# Editing a nanobody against a YbgA family protein

The target was a YbgA family protein from an Erysipelotrichaceae bacterium.

Target sequence: MAIKEEALILSLEKKWAELKYEILEKDPAIYQKIRTLLKDKAHPDEDKFNTLILEALSQEDQAGRQLNALHHVWGYFKNIATQEEKAEFEHKLHLWDLHQIKLIELKQVLYTLALKYKVDYLLNSSYFKNQI

Starting nanobody (VHH), numbered sequentially along the chain: QVQLQESGGGLVQAGGSLRLSCAASGTLDNILITGWYRQAPGKEREFVATIAFNGKLRYADSVKGRFTISRDNAKNTVYLQMNSLKPEDTAVYYCAVLKLLNGSFGNKKRYWGQGTQVTVSS

Predicted structure:
Amino acid sequence: MAIKEEALILSLEKKWAELKYEILEKDPAIYQKIRTLLKDKAHPDEDKFNTLILEALSQEDQAGRQLNALHHVWGYFKNIATQEEKAEFEHKLHLWDLHQIKLIELKQVLYTLALKYKVDYLLNSSYFKNQI
Amino acid sequence: QVQLQESGGGLVQAGGSLRLSCAASGTLDNILITGWYRQAPGKEREFVATIAFNGKLRYADSVKGRFTISRDNAKNTVYLQMNSLKPEDTAVYYCAVLKLLNGSFGNKKRYWGQGTQVTVSS
Repeated sequence: MAIKEEALILSLEKKWAELKYEILEKDPAIYQKIRTLLKDKAHPDEDKFNTLILEALSQEDQAGRQLNALHHVWGYFKNIATQEEKAEFEHKLHLWDLHQIKLIELKQVLYTLALKYKVDYLLNSSYFKNQI
Repeated sequence: QVQLQESGGGLVQAGGSLRLSCAASGTLDNILITGWYRQAPGKEREFVATIAFNGKLRYADSVKGRFTISRDNAKNTVYLQMNSLKPEDTAVYYCAVLKLLNGSFGNKKRYWGQGTQVTVSS
């Protein structure tokens, strides 16, 4: 793998790490396509990466996709959160499912946990930028 | 920055038609979605119709078959043709764009027009 291709794939992987939960929320099929695309470390395709990202970001919201992404992010806290924190998340998730609170309130719970437990991966994620 | 100017609203009888226009100006690169949203008194703003950057069209179920969104790229203008109007279509209609900022996929902003009133009398 040439030095230029190695630098490009590392750059795409860094961008992907920041975007992947937002993309998962928008379109799980595109999420998988990007993961497959980045497996080919020797032939990075920045144009296809950018096109897939833009296609996902142009999707309208779907509650089932939002729920799936919420559970993936919650996975960071499942084994370390206190009983009170687990109960609050589950309660807010239930209210969101009943359309009684907005998604941003649920994401704020997750972001507060990321701050408390110092989960830098989540703090750098675009998943929180559009709503915090 | 993006500036949006809606026009074409008004009063129309049920079954009638209106055509809304949204002229866009300013920095118009990296637009992901352009479209129309509406808000009736006492209700939340709702999606009506959008055009994505790749030309894909979307419509709310309540307007499918009656409304058509289109775009004239030379004029930077998006249109909403509204046919077979119903009293339930009465609302303020807003044009909006979702745009990437600073070339960053994680940095997006939605710009809104001031809105145009559509009133459908029975």

All structures and outcomes described here were predicted by computation, and none was measured.

## Round 1: L100Y

L100Y, in the binder's CDR3 loop, ranked far below the starting design, which served as the reference. L100 had only grazed the target's L54, a hydrophobic residue on a helix. With tyrosine in its place, the nanobody could not be positioned confidently on the target. The larger ring may have been hard to accommodate, though so faint a contact does little to explain the loss.

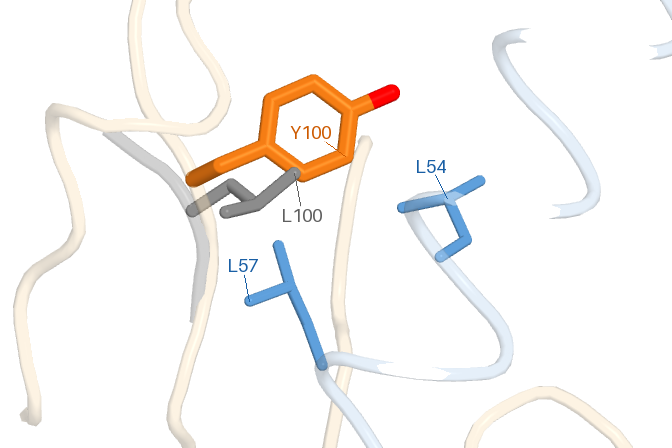
L100Y near the target's L54 and L57, with the old side chain in gray, the new one in orange and target residues in blue. These views use one predicted model apiece and draw its polar contacts as dashes; only those that persist from model to model count as bonds in the text.

## Round 2: F105W

With F105W, also in CDR3, predicted affinity decreased sharply. In the reference, F105 nestled among the target's L19, N50, I53, L54 and L57, a mostly hydrophobic helical patch well suited to a phenyl ring. The tryptophan variant had no reliable binding geometry. Although tryptophan is also aromatic, its fused rings are bulkier, which suggests that shape mattered here as well as hydrophobicity.

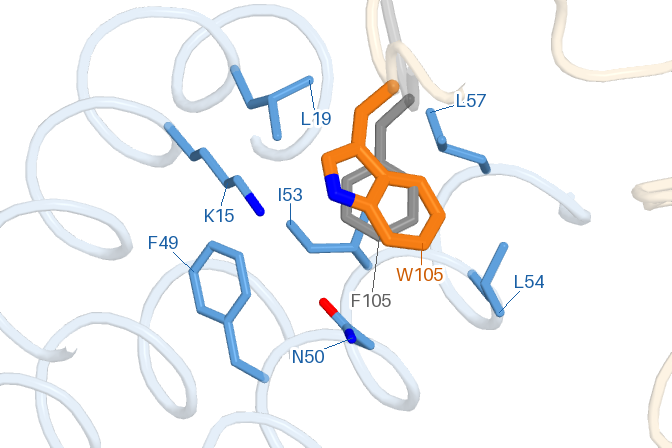
F105W among target residues including L19, N50, I53, L54 and L57.

## Round 3: F105E

F105E was predicted to bind much more weakly than the reference. It replaced the ring lying against the target's leucines and I53 with a charged side chain, and no convincing complex emerged. Burying a carboxylate among nonpolar groups strips away its water with little in return, a likely penalty on top of losing the ring.

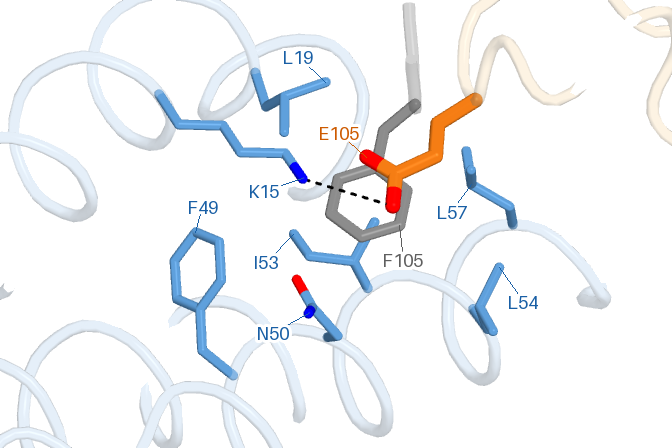
F105E, shown with the target's L19, I53, L54, L57 and their neighbours.

## Round 4: F105V

The predicted effect of F105V was strongly negative. Valine kept the position hydrophobic, yet the binder's placement became uncertain. A short, branched side chain probably could not span the patch that phenylalanine had covered, from the target's L19 across to I53 and L57.

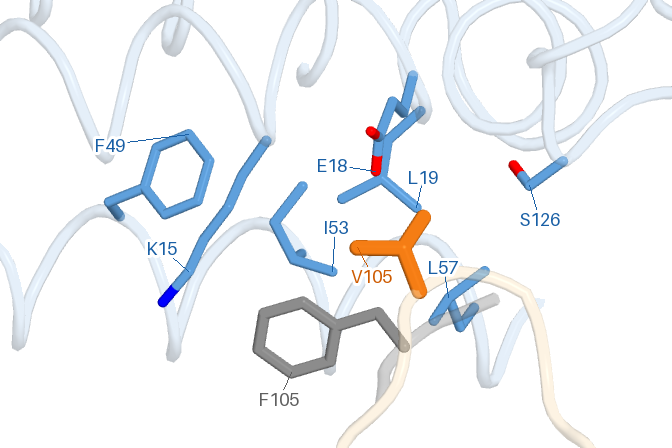
F105V laid onto the reference pose, near target residues including L19, I53 and L57.

## Round 5: L100H

L100H, in CDR3, ranked far lower than the reference. Leucine's glancing contact with the target's L54 gave way to a complex too uncertain to interpret. Histidine and tyrosine both put a more polar ring where an aliphatic chain had been. One possibility is that L100 helped hold CDR3 in shape, but its target contacts did not settle the matter.

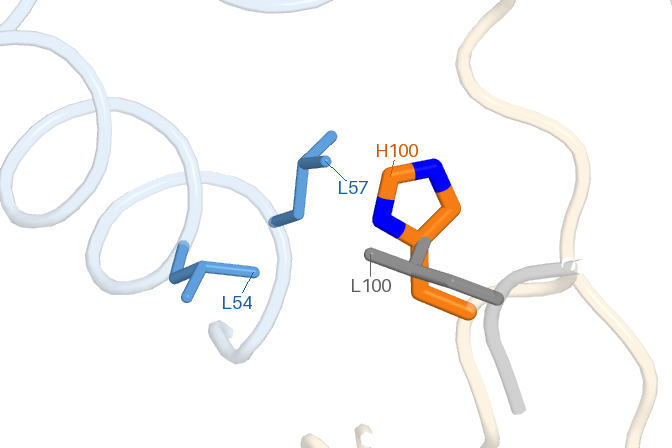
L100H beside L54 and L57 of the target.

## Round 6: L32R

The CDR1 edit L32R was predicted to bind far worse. The binder's L32 had rested against the target's L57, one nonpolar side chain on another, whereas the arginine variant found no dependable orientation. A long, positively charged side chain was probably a poor match for this hydrophobic stretch of helix.

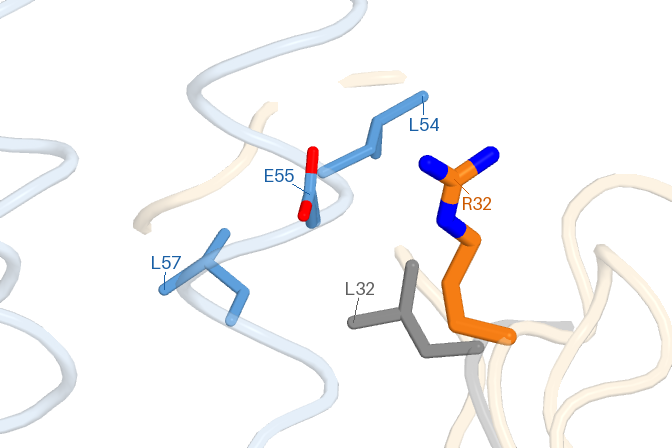
L32R superimposed on the reference pose, with the target's L54, E55 and L57.

## Round 7: A52K

Predicted affinity fell steeply with A52K in CDR2. The small alanine had just brushed the target's S58, and with lysine there the binding mode could not be assigned with confidence. A residue that makes little contact can still occupy a tight space, so there may have been no room for lysine's length and charge.

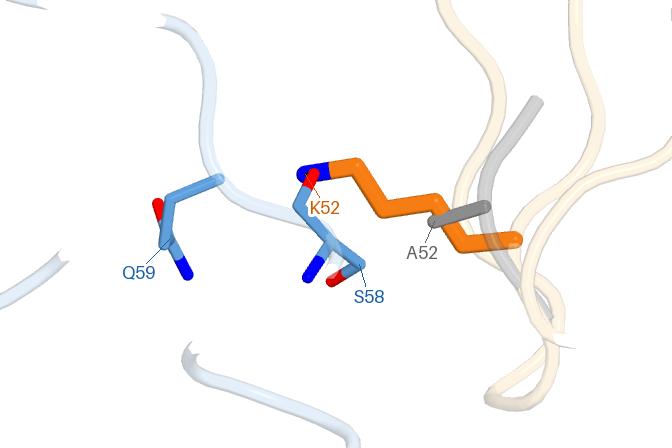
A52K next to the target's S58 and Q59.

## Round 8: F53L

F53L, in CDR2, ranked much lower, and the starting design remained the reference. F53 had lain along the target helix at L54, E55 and S58, while the leucine variant gave no trustworthy arrangement. Since leucine is also hydrophobic, the missing feature may have been the flat aromatic face.

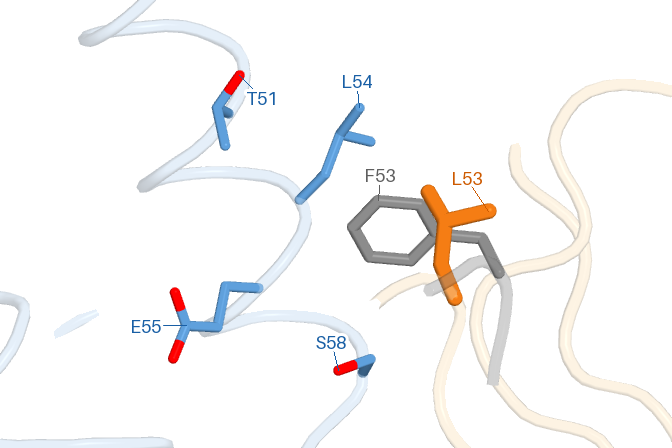
F53L alongside T51, L54, E55 and S58 of the target.

## Round 9: I33V

I33V, in CDR1, increased predicted affinity. Isoleucine had sat against the target's S58, and valine did the same, so the contacts did not explain the gain. Valine keeps isoleucine's branching but is a carbon smaller, which perhaps allowed an easier fit against the small serine. The I33V design became the reference.

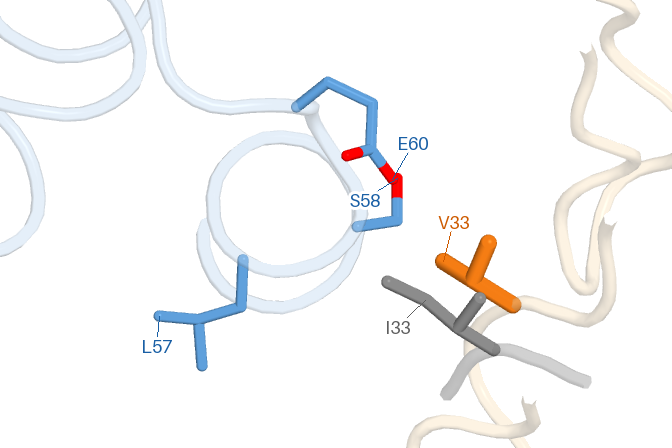
I33V with the target's L57, S58 and E60.

## Round 10: G106V

Adding G106V in CDR3 gave a design predicted to bind more tightly than the I33V reference. Glycine, which has no side chain, had scarcely reached the target's K129. Valine pressed against that loop residue and also against the target's helical E18 and S126. Glutamate and lysine have nonpolar stems beneath their charged tips, so both can offer a surface to a small hydrophobic group.

Elsewhere, the binder's V33 and F53 lost their contact with the target's S58. The new packing, possibly helped by a stiffer loop, seems to have outweighed this, and I33V/G106V was carried forward as the reference.

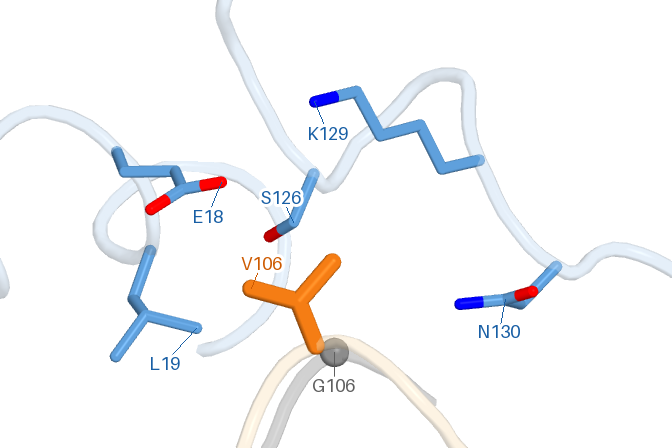
G106V amid the target's E18, L19, S126, K129 and N130.

## Round 11: F105N

Against the new reference, F105N had a large negative predicted effect. Here the CDR3 phenylalanine had touched the target's L19, N50, I53 and L54, and asparagine held on to I53 alone. The small polar side chain apparently left most of the hydrophobic patch uncovered. Together with the tryptophan, glutamate and valine variants, this pointed to a need for both the shape and the nonpolar character of phenylalanine.

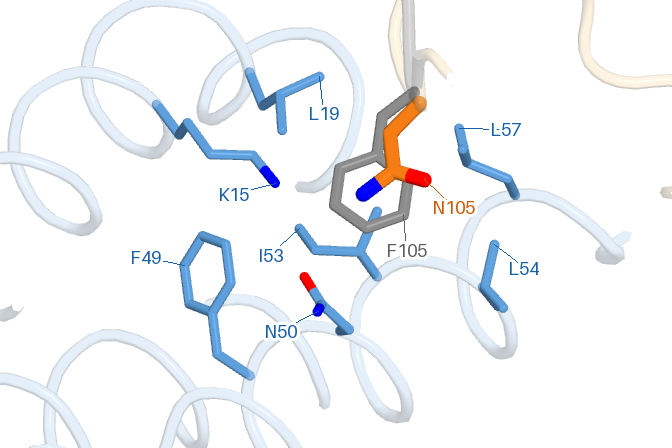
F105N and surrounding target residues, including L19, N50, I53 and L54.

## Round 12: K108D

K108D, in CDR3, greatly decreased predicted affinity. K108 had formed a salt bridge with the target's E22 while also leaning on its L57. With aspartate, the nanobody could no longer be placed reliably. The edit probably hurt in two ways, by bringing a negative charge toward E22 and by removing the long carbon chain that could reach L57.

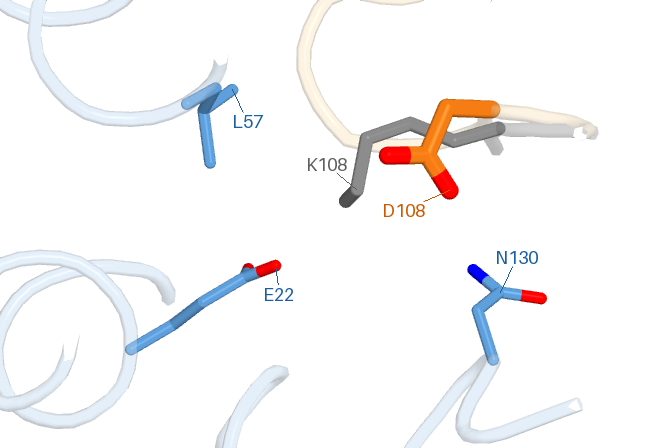
K108D overlaid on the reference pose, with the target's E22, L57 and N130.

## Round 13: A52G

A52G left predicted affinity about unchanged and was not kept. Alanine's marginal contact with the target's S58 disappeared, and glycine made no consistent contact of its own. Meanwhile, that serine regained its contact with the binder's V33 and formed a hydrogen bond with the binder's R58. Set beside A52K, the result suggested that this CDR2 position needed to be small, with the methyl group itself dispensable.

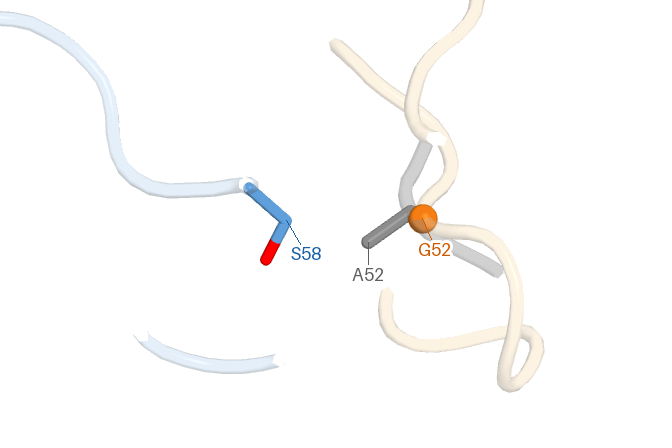
A52G close to the target's S58.

## Round 14: F53H

F53H ranked about level with the reference, which stayed as it was. In the reference, F53 lay against the target's L54, and histidine preserved that contact. The target's S58 again picked up packing from the binder's V33 and a hydrogen bond from its R58. Histidine is more polar than leucine but is flat and aromatic, which supports the idea that a ring mattered here, although F53L had been tried on a different reference.

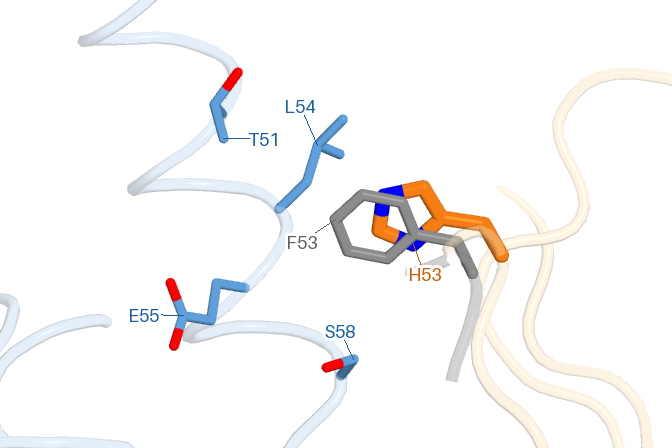
F53H shown with target residues T51, L54, E55 and S58.

## Round 15: N54I

The binder's CDR2 edit N54I was predicted to bind far more weakly and was dropped. Asparagine had only skimmed the target's E55, whereas isoleucine made fuller contact with it. The binder's V33 also returned to the target's S58, but its F53 came away from the target's L54. Trading that hydrophobic contact for a nonpolar group beside an acidic residue may have been a poor exchange. Isoleucine may also have suited the loop's backbone less well.

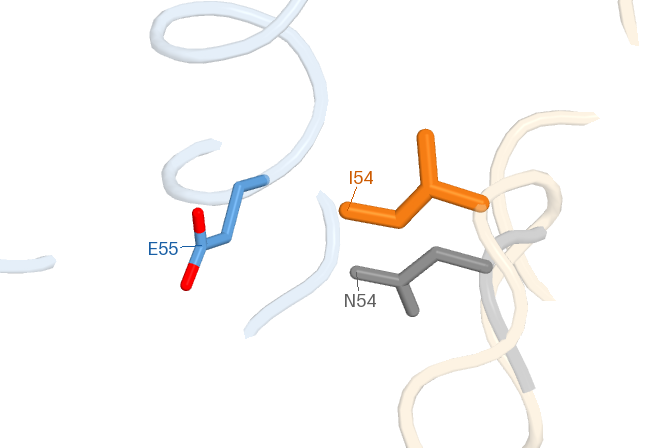
N54I in the binder, beside the target's E55.

## Round 16: L32V

L32V, in CDR1, ranked higher than the reference and was kept. Leucine had been in contact with the target's L54 and L57; valine retained both and added S58. That serine also gained packing from the binder's V33 and a hydrogen bond from its R58. The same gains had accompanied A52G and F53H without improving the ranking, so valine's own fit is the likelier explanation. A shorter side chain, still nonpolar unlike arginine, may have let CDR1 settle closer to the helix.

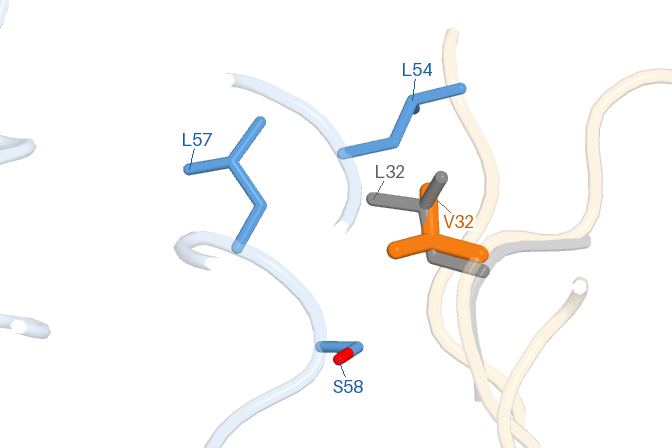
L32V with L54, L57 and S58 of the target.

## The final design: L32V/I33V/G106V

The best design overall carried L32V/I33V/G106V. It ranked far higher than the starting nanobody, and its interface was predicted with confidence.

Final sequence: QVQLQESGGGLVQAGGSLRLSCAASGTLDNIVVTGWYRQAPGKEREFVATIAFNGKLRYADSVKGRFTISRDNAKNTVYLQMNSLKPEDTAVYYCAVLKLLNGSFVNKKRYWGQGTQVTVSS

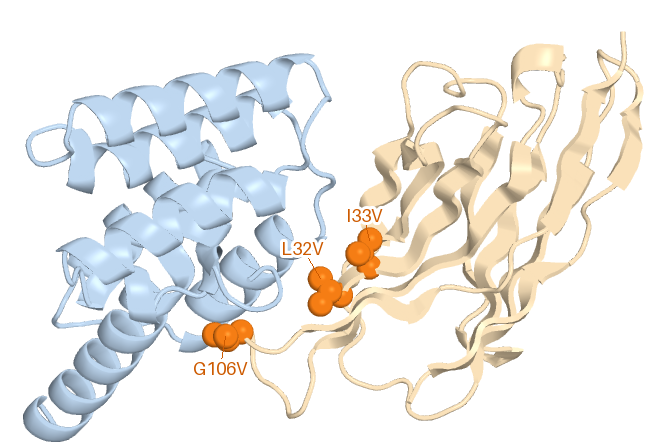
The whole final complex, with the target in pale blue, the binder in pale orange and the side chains of L32V/I33V/G106V as orange spheres.

## What this target wants from a binder

The predictions favored a binder that covered the target's helical surface around L19, I53, L54 and L57 with closely fitting nonpolar side chains. In the binder's CDR3, that meant phenylalanine at 105, where larger, smaller, polar and charged replacements all ranked far lower. Valine at 106 extended the interface to the target's E18, S126 and K129, with a backbone hydrogen bond to N130 in the final design. Lysine at 108 supplied both a positive charge for the target's E22 and a long chain for its L57.

Along the target helix from L54 to S58, the predictions preferred compact valines at binder positions 32 and 33, a small residue at 52 and a flat ring at 53, either phenylalanine or histidine. The binder's R58 hydrogen-bonded to the target's S58 and touched Q59, while the framework residues Y37 and F47 met the target's E60, Y37 with a hydrogen bond. Binder positions 37, 47 and 58 were never edited, so their preferences remained untested.

Besides replacing F105, the binder changes that the predictions disfavored were long, positively charged side chains at 32 or 52, leucine at 53, isoleucine at 54, tyrosine or histidine at 100, and aspartate at 108. The binder's A52, N54 and L100 hardly touched the target, yet an edit at each sharply lowered predicted affinity, so light contact was no sign that a position was free to change.